Scientist: The target is a HIT family protein from Actinomycetes: MTTSFTMSSQRLGAAPAPCTFCRIVRSDAEDVRDFGTMVAFLDAYPVSQGHFLVVPKRHLADYFELSVTELGDSNRALRDLRANLLKTDSSITGFNVGVNCGVAAGQTVEHAHIHLIPRRQGDTPNPRGGVRGVIPARMSY

The starting nanobody, numbered sequentially along its chain, is: QVQLQESGGGLVQAGGSLRLSCAASGSVSSKYTLTWYRQAPGKQREWVATMFPDGGLKYASSVEGRFTLSRDNAKNTVYLQMNSLKPEDTAVYYCNLQQKLKMYWGQGTQVTVSS

In silico complex, binder last:
Amino acid sequence: MTTSFTMSSQRLGAAPAPCTFCRIVRSDAEDVRDFGTMVAFLDAYPVSQGHFLVVPKRHLADYFELSVTELGDSNRALRDLRANLLKTDSSITGFNVGVNCGVAAGQTVEHAHIHLIPRRQGDTPNPRGGVRGVIPARMSY
Amino acid sequence: QVQLQESGGGLVQAGGSLRLSCAASGSVSSKYTLTWYRQAPGKQREWVATMFPDGGLKYASSVEGRFTLSRDNAKNTVYLQMNSLKPEDTAVYYCNLQQKLKMYWGQGTQVTVSS
Repeated sequence: MTTSFTMSSQRLGAAPAPCTFCRIVRSDAEDVRDFGTMVAFLDAYPVSQGHFLVVPKRHLADYFELSVTELGDSNRALRDLRANLLKTDSSITGFNVGVNCGVAAGQTVEHAHIHLIPRRQGDTPNPRGGVRGVIPARMSY
Repeated sequence: QVQLQESGGGLVQAGGSLRLSCAASGSVSSKYTLTWYRQAPGKQREWVATMFPDGGLKYASSVEGRFTLSRDNAKNTVYLQMNSLKPEDTAVYYCNLQQKLKMYWGQGTQVTVSS
């Protein structure tokens, strides 16, 4: 019942208040893939079928603070997920990979996460521009 | 904790129509993504269509204009209306439901399109 601000070791960890991704990282769910310092799991609000997130096991908000090891593990995760997705779903013909860094770029969870978004022929009328569409009016060129 | 039951498959001649149903039961959220896949013998499973929680619809280019998704919220059922069927539409059709991080699969229903 007591909130954590009052008691030191009662207090057996003043964990960051509920970071959803930290909870997922600590879970034993089989739908969470382990990649060393990183894990991967499906985005709960997918942009497309097979949309994964790759996140560090340690809690940090800023993608640019990832260690060399974490970056290496993230690359391995992205490559493995891509290979598996292509193997099991022939409709996938492309991917967008991206990170929202900071509130101005739309980061809402303060735990770094890399998006892997499968793309399919015709899933948008005019896909030209790709990640330029983060500002929708400026996507076309 | 979510069970999916596909139905509505069968044998139909080219040019015909079928309506598939995916009925969800159990602990079904109001916010889920429902996707139809199909798999022909000896081929990889391919994506057919997706209904997103906000009602957005996306279709594979091979079926767009011929297949239509719709939903009956009272029955927790999503329908795939398949018109102008072709022999290459022959496959086992599976529905997949994602809510939160978990995916659930139905058992599949066979669609056979004869010429």

Colleague: Every structure and binding outcome here comes from computation, not experiment.

Scientist: The first candidate is p.Thr33Ile/p.Phe52Arg. The binder's Thr33, in CDR1, rests on target Pro46, and Phe52, in CDR2, lies against target Val47 and Ser48. Is the interaction likely to be reinforced?

Colleague: No, likely severely undermined. The complex cannot be modelled reliably. A charged arginine may suit the valine's nonpolar surface poorly, but the two mutations cannot be separated.

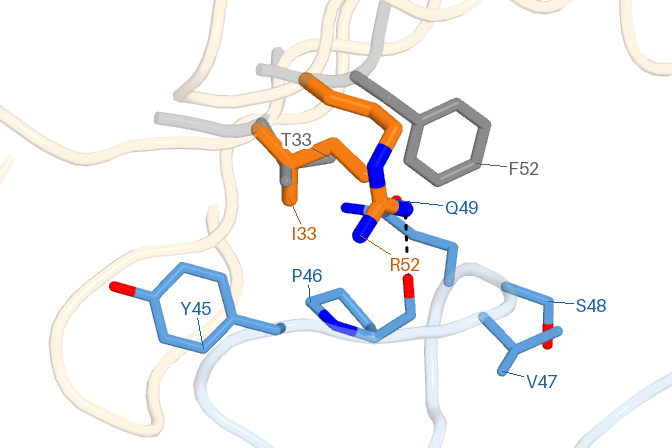
The p.Thr33Ile/p.Phe52Arg mutations beside target Tyr45 to Gln49, with old side chains gray, new ones orange and target residues blue. Only one of the repeated predictions is pictured each time, with dashes for its possible hydrogen bonds; the text follows the consensus of the predictions, so the two can differ.

Scientist: Next is p.Lys58Leu/p.Leu101Phe. Lys58, in CDR2, hydrogen-bonds to the backbone of target Asp123, and Leu101, in CDR3, nestles against target Ile24 and Phe41. Does this improve, impair or maintain binding?

Colleague: It likely impairs it greatly, and no dependable binding geometry emerges. Leucine cannot make lysine's hydrogen bond, and phenylalanine adds bulk, but neither can be blamed individually.

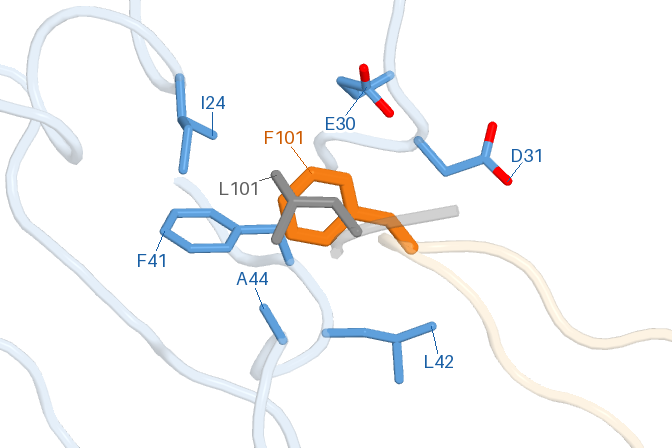
The p.Leu101Phe mutation near target Ile24, Phe41 and Leu42.

Scientist: Can p.Thr33Ser/p.Leu101Met, at the binder's contacts with target Pro46 and with Ile24 and Phe41, be regarded as beneficial?

Colleague: No, it is predicted to be detrimental. Met101 keeps leucine's partners and adds target Leu42, but Ser33 only grazes Pro46 and Gln49. Target Gln49 also trades its hydrogen bond with binder Tyr37 for one with Asn96. Losing threonine's methyl group may loosen the fit, though methionine could contribute too.

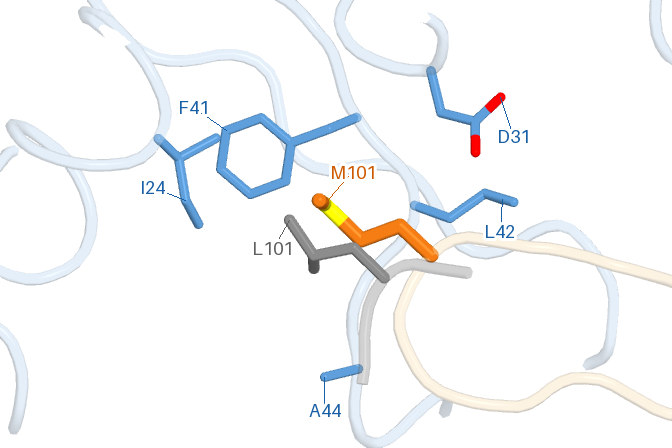
The p.Leu101Met mutation near target Ile24, Phe41 and Leu42.

Scientist: Thr35, in CDR1, brushes target Gln49, and Lys100, in CDR3, brushes target Asp43 and Ala44. Would p.Thr35Val/p.Lys100Gln impair recognition?

Colleague: Yes, recognition is predicted to suffer badly, with the binder's placement left uncertain. The pair removes a hydroxyl near a glutamine and a positive charge near an aspartate. Either might matter, but such faint contacts hardly explain so large a drop.

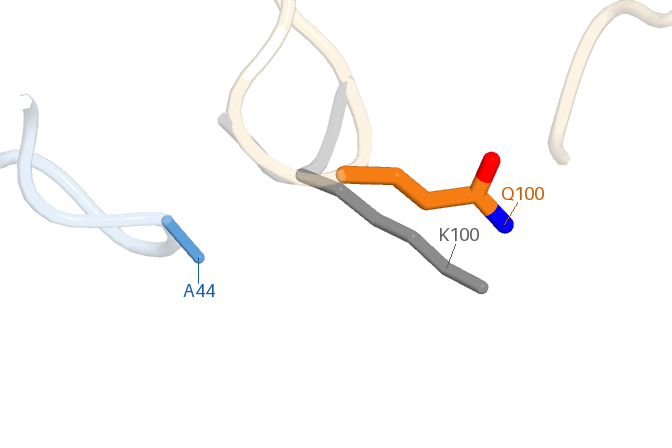
The p.Lys100Gln mutation near target Ala44, overlaid on the parent's pose.

Scientist: Is the interaction likely to be reinforced by p.Thr33Val/p.Leu101Tyr, again where the binder meets target Pro46 and the Ile24 and Phe41 patch?

Colleague: No, likely undermined, and the modelled arrangement is unreliable. Valine is close to threonine in shape, whereas tyrosine brings a large ring and a hydroxyl to a greasy patch. That makes tyrosine a suspect, but only by inference.

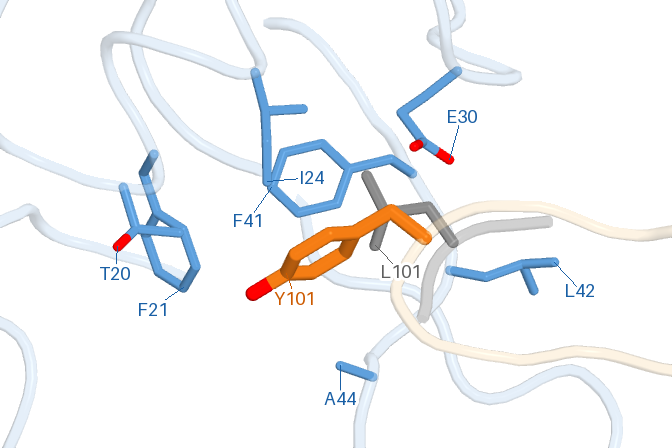
The p.Leu101Tyr mutation near target Phe21, Ile24, Phe41 and Leu42.

Scientist: Estimate the effect of p.Leu101Lys alone, replacing the leucine that sits against target Ile24 and Phe41.

Colleague: It likely impairs binding sharply, leaving no credible model of the complex. This time the position is isolated. Pressing a charged amine against hydrocarbon side chains costs it contact with water, which probably explains why this patch favors something nonpolar.

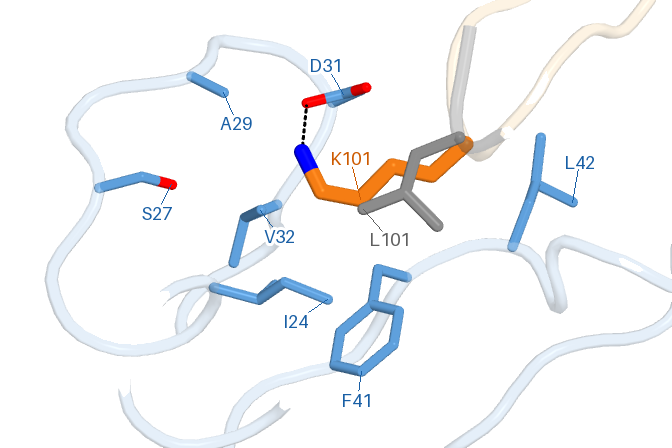
The p.Leu101Lys mutation near target Ile24, Asp31, Phe41 and Leu42.

Scientist: Gly56, in CDR2, has no lasting contact with the target. Can p.Gly56Lys be regarded as beneficial?

Colleague: No, it is predicted to be inconsequential. Lysine finds no steady partner either, so it presumably sits in solvent. The starting design remains the parent.

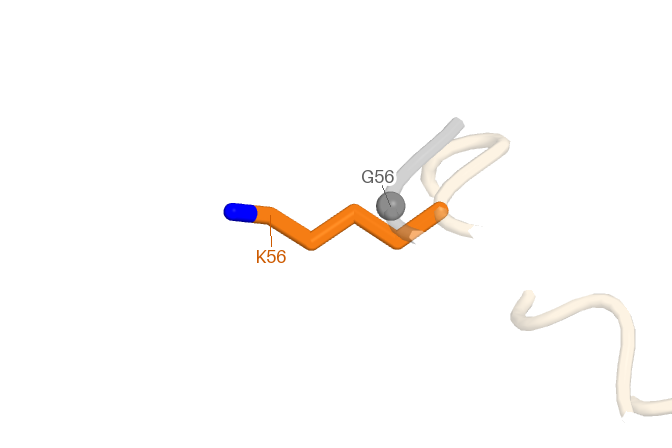
The p.Gly56Lys mutation, with no target residue close enough to be drawn.

Scientist: Phe52 covers target Val47 and Ser48. Gln98, in CDR3, leans on target Leu42 and Pro46 and hydrogen-bonds to the Asp43 backbone. I put it to you that p.Phe52Val/p.Gln98Pro would impair recognition. True?

Colleague: True, the predicted loss is large, and the binder has no well-defined placement. Valine offers less surface than phenylalanine, while proline loses the side-chain hydrogen bond and constrains the loop. Either could be responsible.

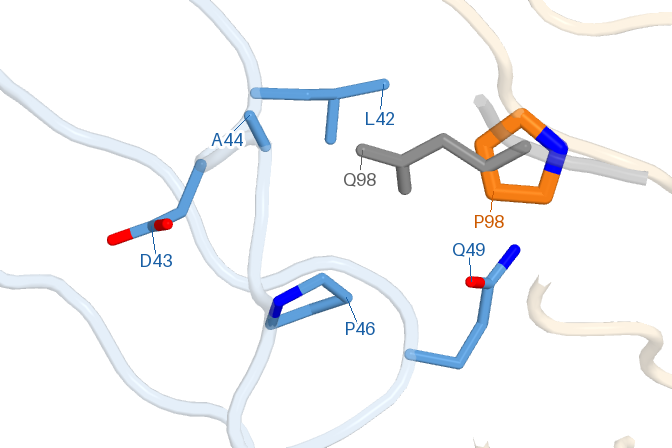
The p.Gln98Pro mutation near target Leu42, Asp43 and Pro46, overlaid on the parent's pose.

Scientist: Is p.Gln98Met alone likely to reinforce the interaction, given glutamine's contacts with target Leu42, Pro46 and the Asp43 backbone?

Colleague: No, it likely undermines it, and the docking becomes uncertain. Methionine has similar reach but no amide, which suggests that filling the space is not enough and the hydrogen bond matters.

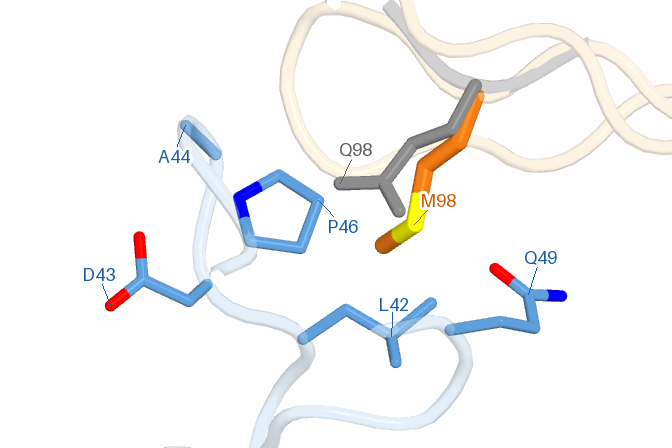
The p.Gln98Met mutation near target Leu42, Asp43 and Pro46, overlaid on the parent's pose.

Scientist: Thr50, in CDR2, only skims target Gln49. Does p.Thr50Gln improve, impair or maintain binding?

Colleague: It likely impairs it severely, and no trustworthy complex is predicted. The lost contact is too slight to explain that. The longer side chain may crowd the place where target Gln49 meets the binder.

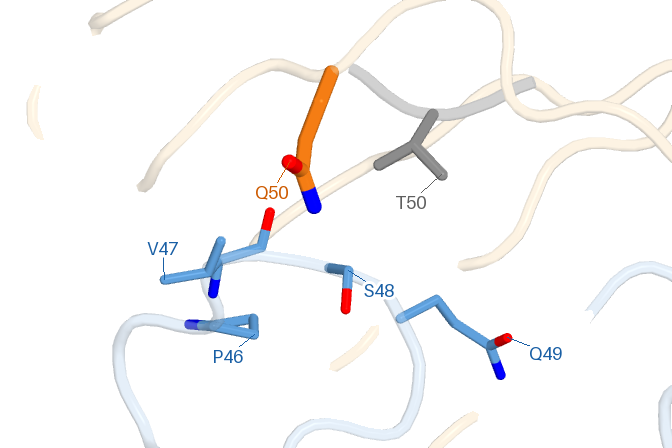
The p.Thr50Gln mutation beside target Pro46 to Gln49.

Scientist: Can p.Phe52Met, replacing the ring against target Val47 and Ser48, be regarded as beneficial?

Colleague: No, it is expected to be detrimental, with the binding mode unresolved. Methionine is still hydrophobic, so the target loop probably favors the broad, rigid face of a ring over a flexible chain.

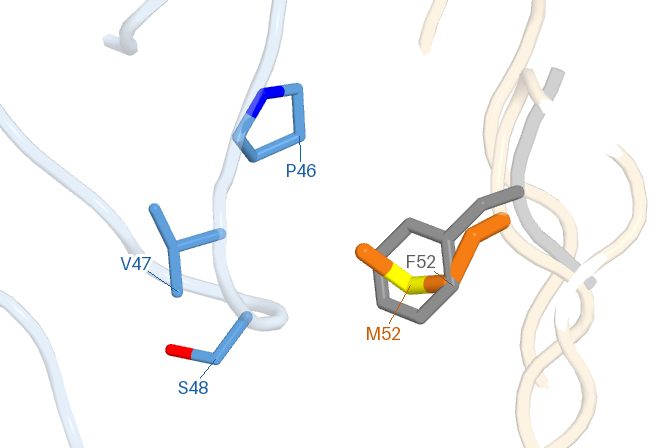
The p.Phe52Met mutation beside target Pro46, Val47 and Ser48.

Scientist: Suppose I say that p.Lys100His, at the light contact with target Asp43 and Ala44, would impair recognition. True?

Colleague: True, recognition is predicted to weaken, and the binder's orientation is in doubt. Histidine is shorter and mostly uncharged, so attraction to the aspartate may be lost. That would also fit the earlier glutamine candidate, though the contacts do not establish it.

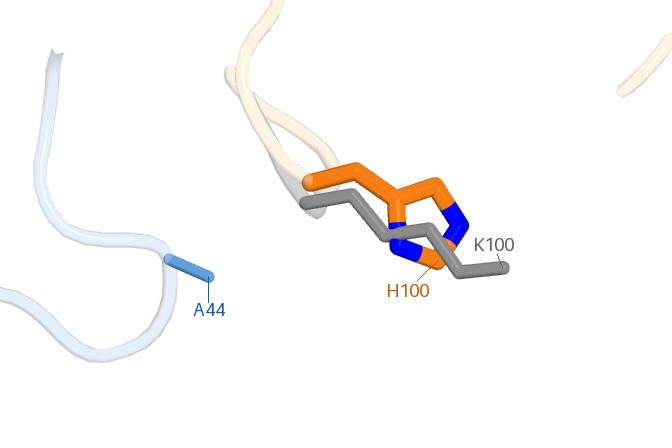
The p.Lys100His mutation near target Ala44.

Scientist: Is the interaction likely to be reinforced by p.Gln98Ile, where glutamine meets target Leu42, Pro46 and the Asp43 backbone?

Colleague: No, likely heavily undermined, without a convincing bound structure. Like methionine, isoleucine cannot supply the hydrogen bond, and its branching near the backbone may explain why it fares worse still.

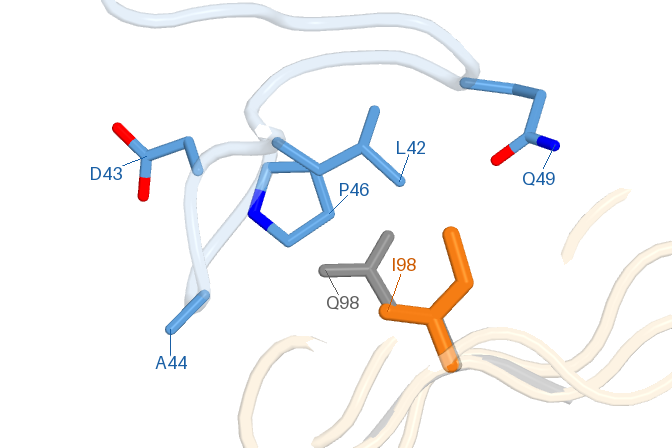
The p.Gln98Ile mutation near target Leu42, Asp43 and Pro46, overlaid on the parent's pose.

Scientist: Estimate p.Lys58Arg/p.Leu101Phe. Lysine bonds to the target's Asp123 backbone, and leucine touches its Ile24 and Phe41.

Colleague: It likely maintains binding, so the parent stays. Arg58 only brushes Asp123, while Phe101 keeps both hydrophobic partners and reaches target Ala44. A ring can evidently fit here. This candidate differs from p.Lys58Leu/p.Leu101Phe only at position 58, so in this setting arginine is favored over leucine, perhaps for its charge.

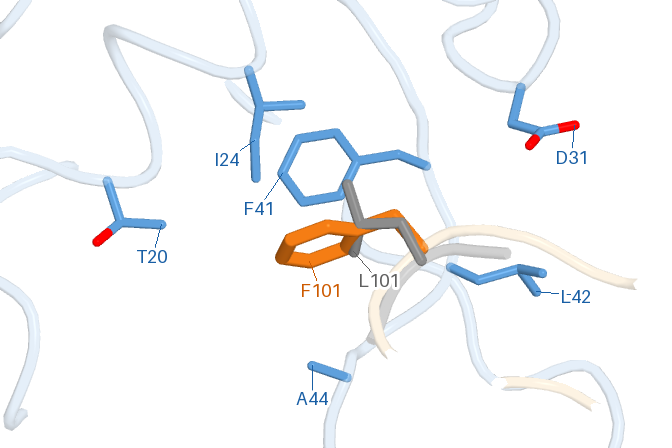
The p.Leu101Phe mutation near target Ile24, Phe41 and Ala44.

Scientist: Pro53, in CDR2, makes no persistent contact with the target. Can p.Pro53Gln be regarded as beneficial?

Colleague: Yes, it is predicted to be beneficial, and this candidate becomes the parent. Gln53 hydrogen-bonds to the backbone of target Ala44 and lies against Tyr45. Its reach and amide probably let it use a part of the loop that proline could not. In the framework, binder Tyr37 now touches target Asp89, and Arg45 hydrogen-bonds to the backbones of target Thr88 and Ser90.

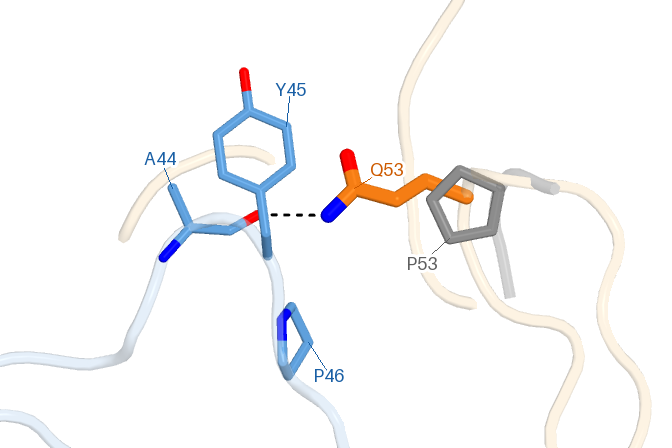
The p.Pro53Gln mutation beside target Ala44, Tyr45 and Pro46.

Scientist: In this parent, Thr33 just grazes target Pro46 and Gln49, and Gly56 has no steady partner. The claim is that p.Thr33Val/p.Gly56Lys would impair recognition. True?

Colleague: Not true; recognition is predicted to improve, and both mutations carry forward into a new parent. Val33 settles against Pro46, while Lys56 still has no regular contact. Binder Gln44 gains a hydrogen bond to the backbone of target Leu86, and Tyr37 loses its contact with Asp89. Swapping a hydroxyl for a methyl plausibly suits proline's nonpolar ring. The lysine alone was neutral earlier, which points toward valine, although neither is isolated in this parent.

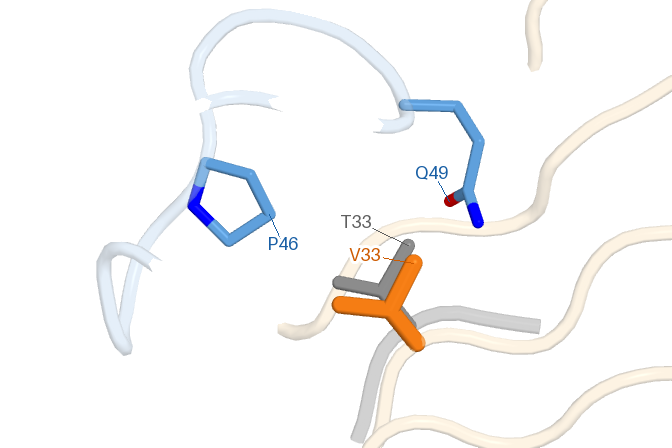
The p.Thr33Val mutation near target Pro46 and Gln49.

Scientist: Lys58 still hydrogen-bonds to the backbone of target Asp123. Is p.Lys58Leu likely to reinforce the interaction?

Colleague: No, it likely leaves it about as is, and the parent is kept. Leu58 rests against Asp123 instead, and binder Gln44 loses its bond to target Leu86. The same mutation was part of a large predicted loss alongside p.Leu101Phe, so its cost seems to depend on the rest of the binder.

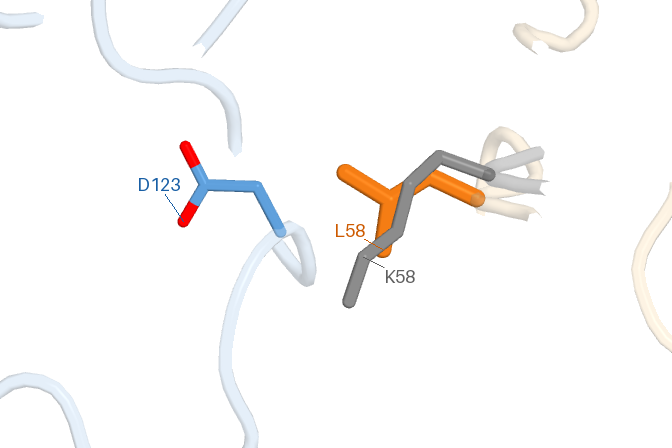
The p.Lys58Leu mutation near target Asp123.

Scientist: Gln53 bonds to the target's Ala44 backbone and touches Tyr45, while Gln98 bonds to its Asp43 backbone and touches Leu42. Does p.Gln53Trp/p.Gln98Asn improve, impair or maintain binding?

Colleague: It likely impairs it greatly. Trp53 still meets Tyr45 and Asn98 still meets Leu42, but both hydrogen bonds vanish. Binder Lys58 also loses its bond to target Asp123, and Trp47 replaces Tyr37 against target Gln49. A new bond from the binder's Met103 backbone to target Asp31 does not make up for this. Asparagine may be too short and tryptophan poorly shaped to bond here, but their shares are unknown.

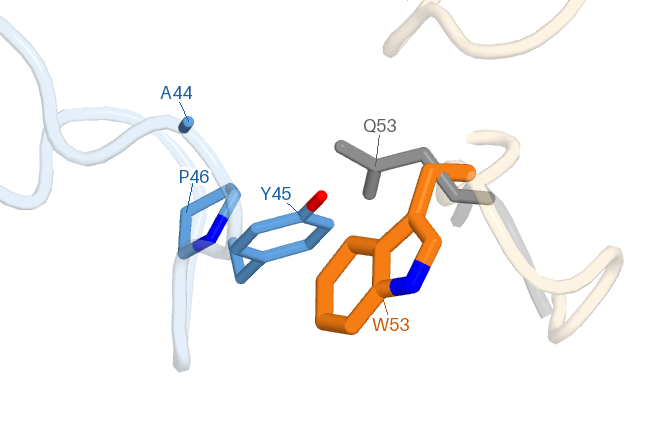
The p.Gln53Trp mutation beside target Ala44, Tyr45 and Pro46.

Scientist: Which design comes out best overall?

Colleague: The one carrying p.Thr33Val/p.Pro53Gln/p.Gly56Lys. Its predicted binding is far better than the starting design's, though confidence in the modelled interface is only moderate. Its sequence is: QVQLQESGGGLVQAGGSLRLSCAASGSVSSKYVLTWYRQAPGKQREWVATMFQDGKLKYASSVEGRFTLSRDNAKNTVYLQMNSLKPEDTAVYYCNLQQKLKMYWGQGTQVTVSS

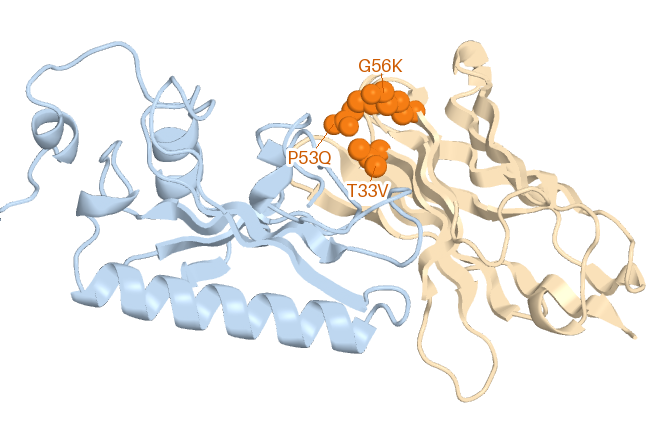
The final complex, with the target pale blue, the binder pale orange and the side chains that differ from the start as orange spheres.

Scientist: So what does this target want from a binder?

Colleague: The predictions favor a close fit along the target's stretch from Leu42 to Gln49. Glutamines at binder positions 98 and 53 reach the backbones of Asp43 and Ala44. Nonpolar contacts accompany them, with Val33 on target Pro46 and the Phe52 ring on Val47 and Ser48. Binder Thr35 and Tyr37 hydrogen-bond to target Gln49.

The target's Ile24 and Phe41 patch favors a hydrophobic residue at binder position 101, leucine or possibly phenylalanine. Nearby, binder Met103 touches target Leu42, and Lys102 forms a salt bridge with target Glu30. Framework Gln44 and Arg45 bond to the target backbone between Leu86 and Ser90, and Trp47 lies against target Arg120, though none of these supporting residues is mutated here.

Binder position 56 tolerates lysine, and the tolerance at 58 depends on context. The predictions argue against lysine at 101, nonpolar replacements for Gln98, giving up the Phe52 ring, lengthening Thr50 to glutamine or replacing Lys100, even though those last two residues hardly touch the target.